Researcher: Which surface does this minibinder cover on the SET domain of mouse histone-lysine N-methyltransferase EHMT1?

The target sequence is ARLQLYRTQDMGWGVRSLQDIPLGTFVCEYVGELISDSEADVREEDSYLFDLDNKDGEVYCIDARFYGNVSRFINHHCEPNLVPVRVFMSHQDLRFPRIAFFSTRLIQAGEQLGFDYG

The starting binder is MEVDFINNIFTFIDDDGNTTILSKKELIQTLKDSGDDKDFDNMSDYDLVFNAAAYFFLLYLKRKEQ

This is the structural model for those sequences.
């Protein structure tokens, strides 16, 4: 999808779509540095952490502070238009799913993206 | 909701716990049968899995509507 980082009026940065996105569409991946729960606990900044639930019960995080894509600027919404989906692949450690955002409804061009931080 | 592609087996688990399991070949045929004209046979596993996840997620959402 064609996404744009933009300056919102009162919320700092946000991400909006440049085109209509149909219901049930893969939009983007939450990309960052994969770190352990222990490493995440000692980092000074936690604003860009995405907690993972993996298949073996261990907790890992994606930290998008230094290495990431536009998805790290997607804001929280209580009525979101995105849902994160955990994706596990055979050539990856099952502790480390990828996080893919899919649309939960039609997203109109210019509409800000959001998901429920939880 | 969860998607696995492990040992050429695609698994989709929706938020109601319903599970779909397909081999890679079955998955490709399912996507072709849906009317999508992408070249799934030459697609990387990564791209195939993400296309598949989108398709089954869309089916889930349509079922929840009625």
């Amino acid at each position: 999808a064609r996404l744009q980082l933009y300056r919102t009026q009162d919320m700092g940065w946000g991400v909006r779509s440049l085109q209509d996105i149909p219901l049930g569409t893969f939009v983007c991946e939450y990309v960052g540095e994969l770190i352990s729960d222990s490493e995440a606990d000692v980092r000074e900044e936690d604003s860009y952490l995405f907690d993972l639930d993996n298949k073996d019960g261990e907790v890992y995080c994606i930290d998008a502070r230094f290495y990431g894509n536009v998805s790290r600027f997607i804001n929280h919404h209580c009525e979101p238009n995105l849902v994160p989906v955990r994706v596990f692949m055979s050539h990856q450690d099952l502790r480390f799913p990828r996080i893919a955002f899919f649309s939960t409804r039609l997203i109109q061009a210019g509409e800000q993206l959001g998901f429920d931080y939880g | 909701m969860e998607v696995d592609f492990i040992n050429n087996i695609f698994t989709f688990i929706d938020d109601d716990g319903n599970t779909t399991i397909l081999s890679k070949k079955e998955l490709i045929q399912t996507l072709k049968d849906s009317g999508d004209d992408k070249d799934f046979d030459n697609m990387s596993d990564y791209d195939l899995v993400f296309n598949a996840a989108a398709y089954f997620f869309l089916l889930y959402l349509k079922r929840k509507e009625q």

Modeller: Its first strand pairs with the target's backbone from Arg86 to Ser90. Its second helix lies across a largely hydrophobic target patch that includes Leu23, Phe26, Val87 and Phe102. All structures and outcomes here come from computation, not measurement.

Researcher: Is F50I likely to hurt the interaction?

Modeller: No, it is predicted to help greatly. On the binder's helix, Phe50 touches the target's Phe26, Val87 and Ala100, while isoleucine keeps only Phe26. The binder also loses Glu2's salt bridge to target Arg86 and Leu61's contact with target Thr104. These losses don't explain the gain, though a smaller hydrophobic residue may seat more easily. This mutant becomes the parent sequence.

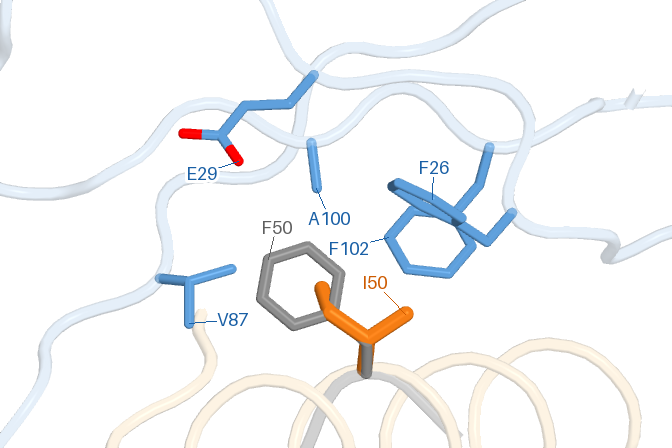
F50I, with the old side chain gray, the new one orange, and target residues including Phe26, Val87 and Ala100 blue. These views use one predicted model apiece and draw its polar contacts as dashes; the description keeps to bonds found in a majority of the models.

Researcher: What happens to binding with L61F?

Modeller: It is predicted to go down. Late in the helix, leucine rests against target Leu23, and phenylalanine adds target Thr104. Binder Glu2 regains its salt bridge, but binder Met1 leaves target Val85. The ring may be awkward to accommodate among its present neighbours, and leucine stays.

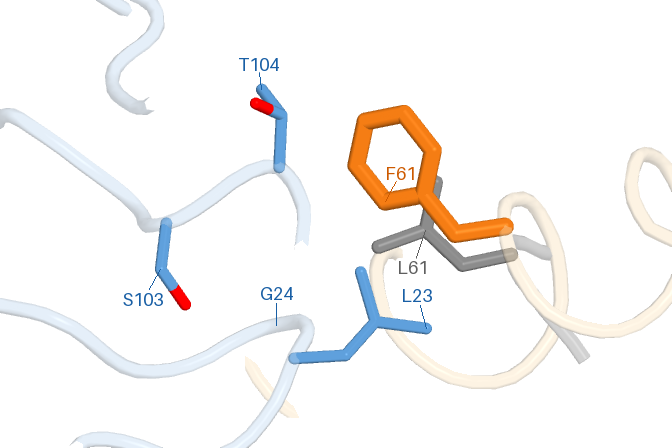
L61F beside target Leu23 and Thr104.

Researcher: Does A54F make the binder less effective?

Modeller: Yes, far less effective in the prediction. Binder Ala54 sits against target Phe102, and the mutant cannot be placed reliably on the target. I infer that the helix lies too close here to admit a ring.

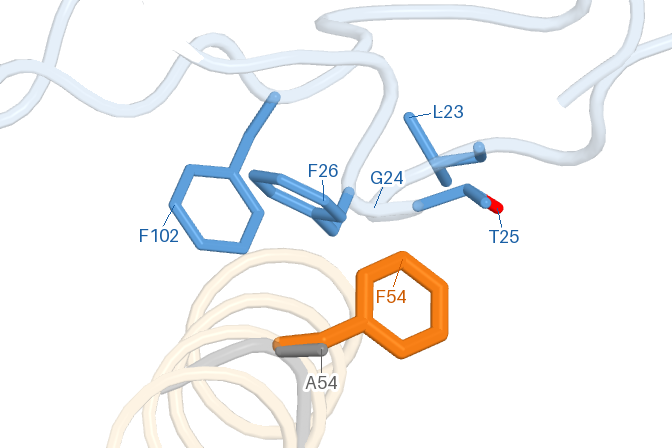
A54F laid onto the parent sequence's pose, near target Gly24, Phe26 and Phe102.

Researcher: Will D4Y let the binder engage more strongly?

Modeller: No, it is expected to bind about as strongly. Aspartate and tyrosine both lie against target Phe88 from this strand position, so the ring finds no new partner. The edit is not kept.

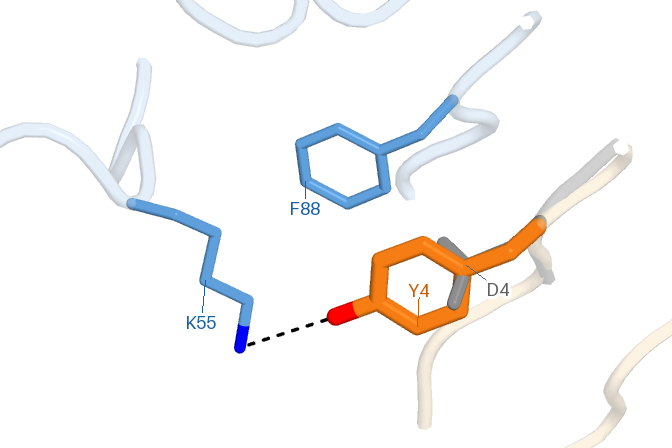
D4Y with target Lys55 and Phe88.

Researcher: Following V3R, how does the binder compare with the parent sequence?

Modeller: Its predicted binding is far worse. Binder Val3 touches target Val87 and makes a backbone hydrogen bond to target Phe88. With arginine, no dependable bound arrangement emerges. A long, charged side chain probably suits this hydrophobic spot poorly.

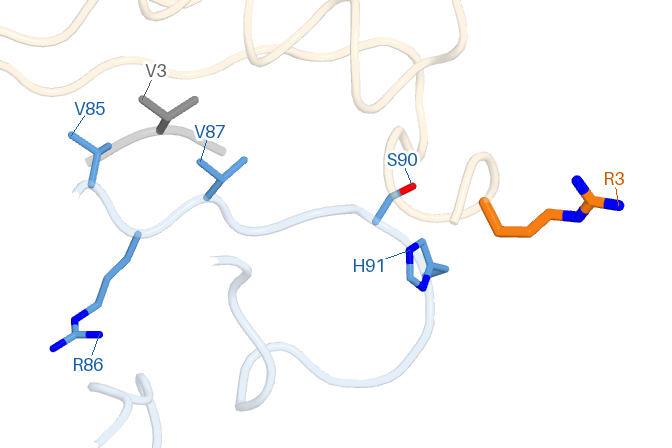
V3R superimposed on the parent sequence's pose, near target Val85, Arg86 and Val87.

Researcher: Is the Y46F mutant a stronger or weaker binder?

Modeller: Neither, it is modelled as about on par. Tyr46 on the binder's helix hydrogen-bonds to target Glu29 and touches target Met89 and Arg98. Phenylalanine loses that bond, keeps the packing and adds target Val87. The hydroxyl seems dispensable, but tyrosine stays.

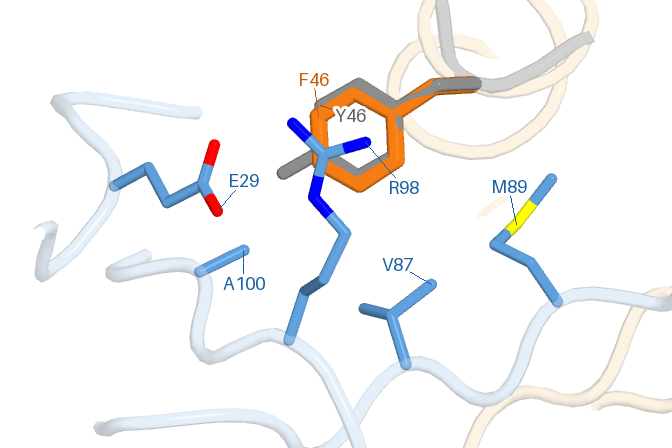
Y46F among target Glu29, Val87, Met89 and Arg98.

Researcher: Is E65F likely to harm the interaction?

Modeller: No, predicted binding stays about the same. At the helix's end, binder Glu65 only grazes target Leu23, and phenylalanine makes no lasting contact. The position seems too peripheral to matter, and the edit is dropped.

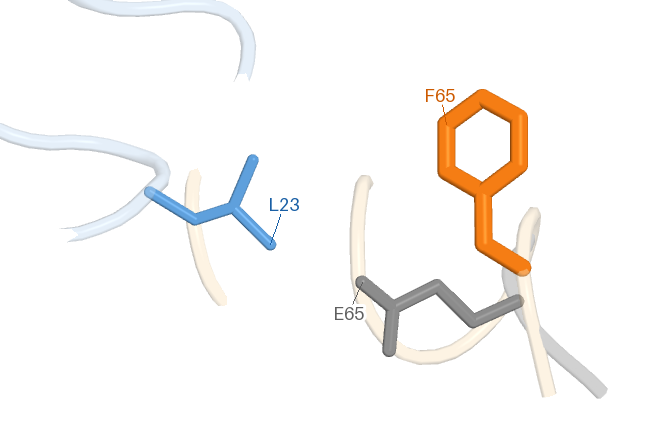
E65F with target Leu23.

Researcher: What does L61W do to binding?

Modeller: It lowers it, according to the prediction. Tryptophan touches target Leu23, as leucine does. Binder Phe57 gains target Thr104, while binder Met1 again loses target Val85. Both rings may crowd this version of the helix, so the parent sequence stands.

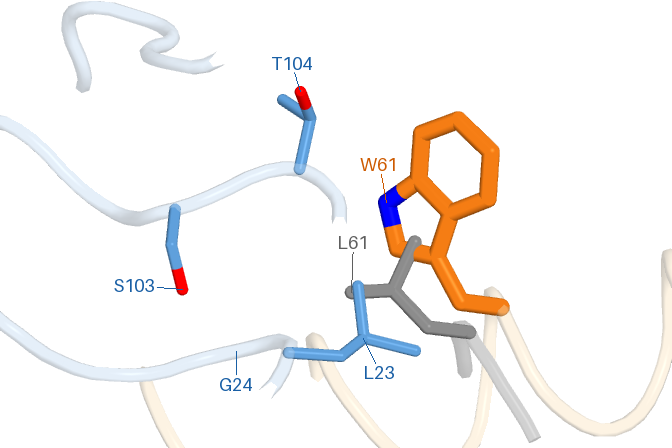
L61W near target Leu23 and Thr104.

Researcher: Does F57V render the binder less effective?

Modeller: No, it is predicted to be more effective. Binder Phe57 reaches the target's Gly24, Val83 and Phe102, whereas valine keeps only Phe102. Elsewhere, binder Met1 gains a backbone hydrogen bond to target Arg86, binder Val3 meets target Val85, and binder Leu58 meets target Gly24. Less bulk may let both helix and strand settle. The parent sequence now carries F50I+F57V.

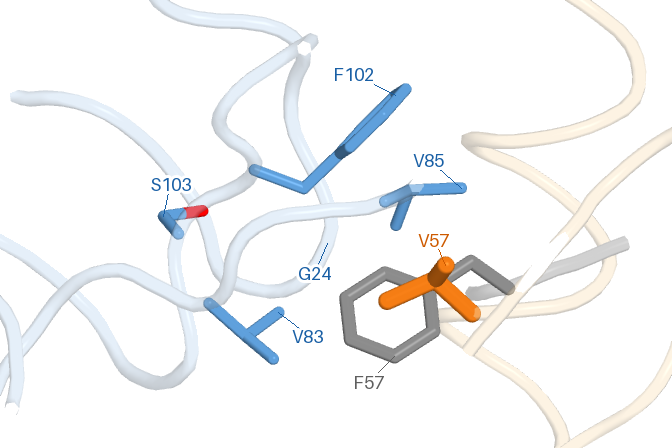
F57V facing target Gly24, Val83 and Phe102.

Researcher: Will V3W make the binder hold on more strongly?

Modeller: No, far less strongly, as modelled. The backbone hydrogen bonds to target Arg86 and Phe88 survive, as does contact with target Val85, but packing against target Val87 disappears. Together with the arginine result, this suggests a site that needs a compact hydrophobic side chain.

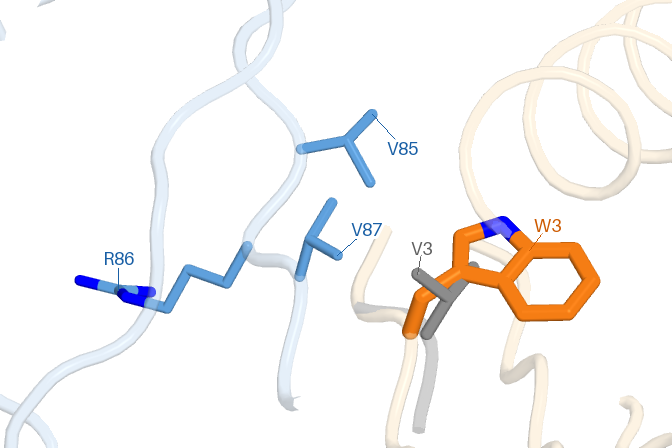
V3W alongside target Val85, Arg86 and Val87.

Researcher: After N7A, how does binding compare with the parent sequence?

Modeller: It is predicted to be comparable. In the loop after the binder's strand, asparagine and alanine both just brush target Ser90, so little seems at stake. Asparagine remains.

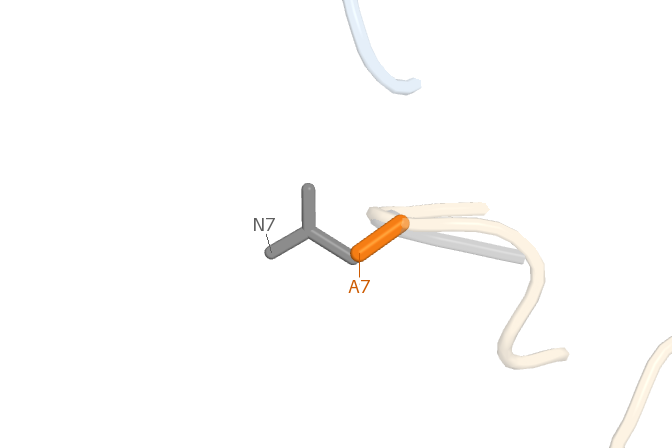
N7A, with no target residue near enough to draw.

Researcher: Is the D4N mutant stronger or weaker?

Modeller: Neither, its computed binding is about level. Asparagine rests on target Phe88 just as aspartate does, which suggests the negative charge matters little. The parent sequence is unchanged.

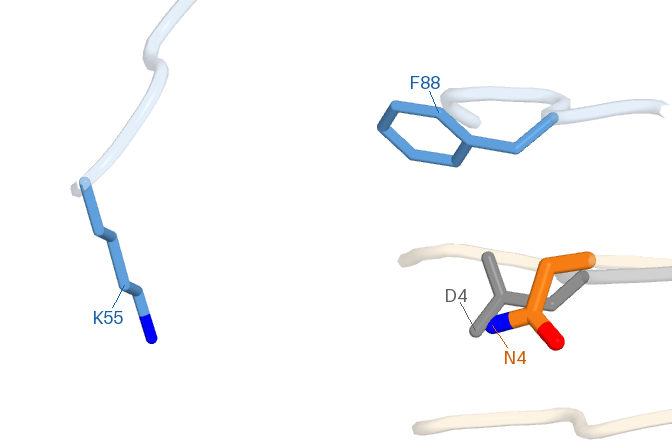
D4N with target Lys55 and Phe88.

Researcher: Would I6Y hurt the interaction?

Modeller: No, the predicted interaction is much the same. At the strand's end, isoleucine touches target Leu94, while tyrosine touches target His91 instead. Binder Phe5 also loses its backbone hydrogen bond to target Ser90. The changes may offset each other, and isoleucine stays.

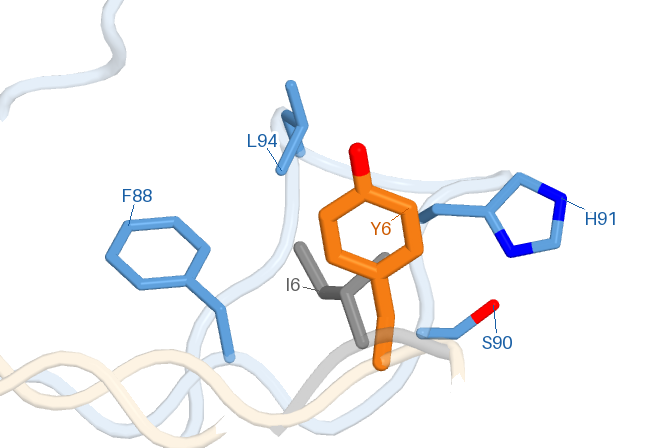
I6Y near target Ser90, His91 and Leu94.

Researcher: What happens to binding in the A54S mutant?

Modeller: It is expected to stay put. Serine keeps alanine's contact with target Phe102 and hydrogen-bonds to the backbone of target Gly24, which binder Leu58 stops touching. Unlike phenylalanine, serine is apparently small enough to fit, but it is not carried forward.

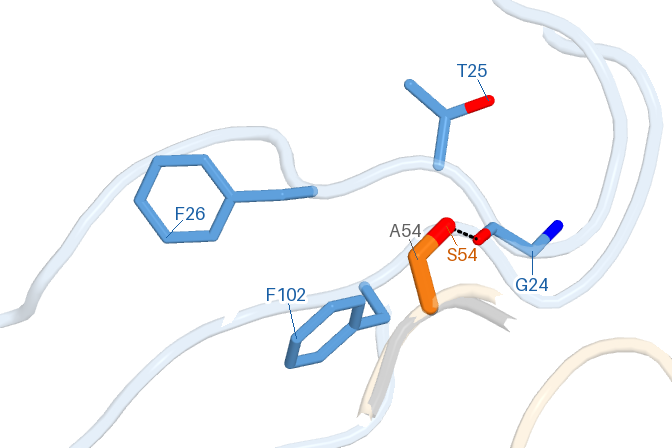
A54S beside target Gly24 and Phe102.

Researcher: Does L61F make the current parent sequence less effective?

Modeller: No, here it is predicted to be more effective. Leucine touches target Leu23 and Thr104, and phenylalanine keeps both while adding target Val83. Binder Met1 also reaches that valine, though binder Leu58 loses target Gly24. Only F57V separates this mutant from the earlier L61F mutant, so removing one ring plausibly makes room for another a helical turn away. The edit is kept.

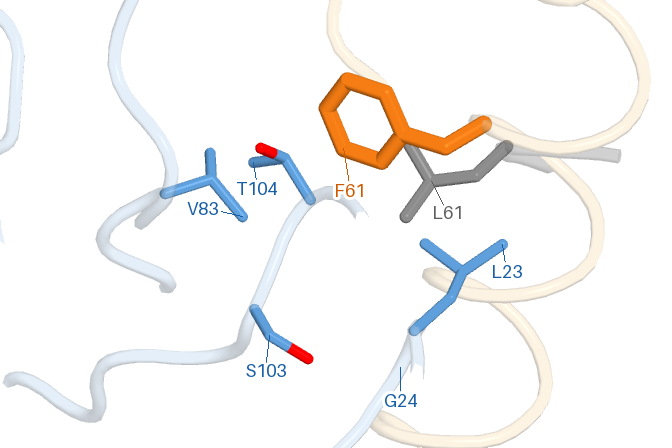
L61F with target Leu23, Val83 and Thr104.

Researcher: Will D4Y strengthen binding in this background?

Modeller: No, modelled binding is about as strong. Tyrosine again keeps aspartate's contact with target Phe88. Binder Glu2 gains packing against target Arg86 without evident benefit, so aspartate stays.

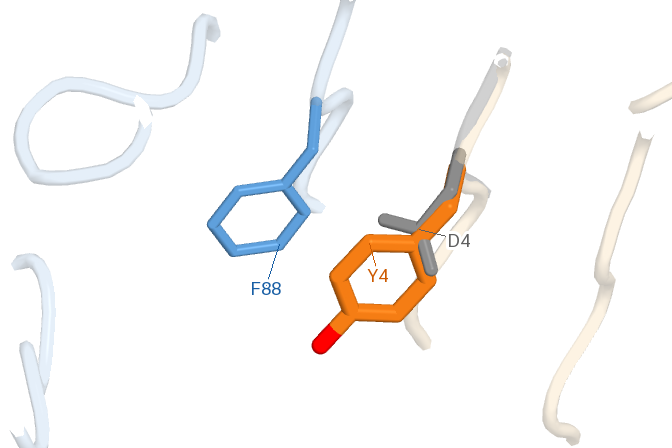
D4Y against target Phe88.

Researcher: Which design is best overall?

Modeller: The F50I+F57V+L61F mutant, which is predicted to bind far better than the start and has a confidently modelled interface.

Its sequence is MEVDFINNIFTFIDDDGNTTILSKKELIQTLKDSGDDKDFDNMSDYDLVINAAAYFVLLYFKRKEQ

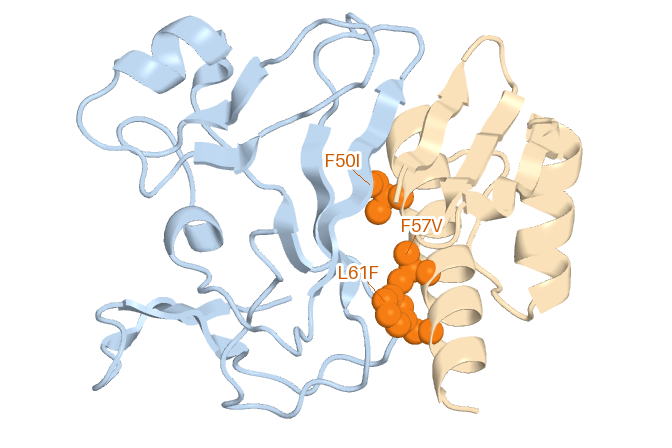
The final complex, with the target pale blue, the binder pale orange, and the F50I+F57V+L61F side chains as orange spheres.

Researcher: What does this target want from a binder?

Modeller: The predictions favor a strand whose backbone pairs with target Arg86, Phe88 and Ser90, with a compact hydrophobic residue, binder Val3, against target Val85 and Val87. On the binder's helix, they favor modest hydrophobic side chains at 50 and 57 and a small one at 54, covering target Phe26 and Phe102. Phenylalanine at 61 helps beside target Leu23, Val83 and Thr104, provided binder Phe57 has given way to valine.

Binder positions 4, 6, 7, 46 and 65 tolerate the edits tried but gain nothing. The predictions argue against long or bulky residues at 3, a ring at 54, and rings at both 57 and 61 together.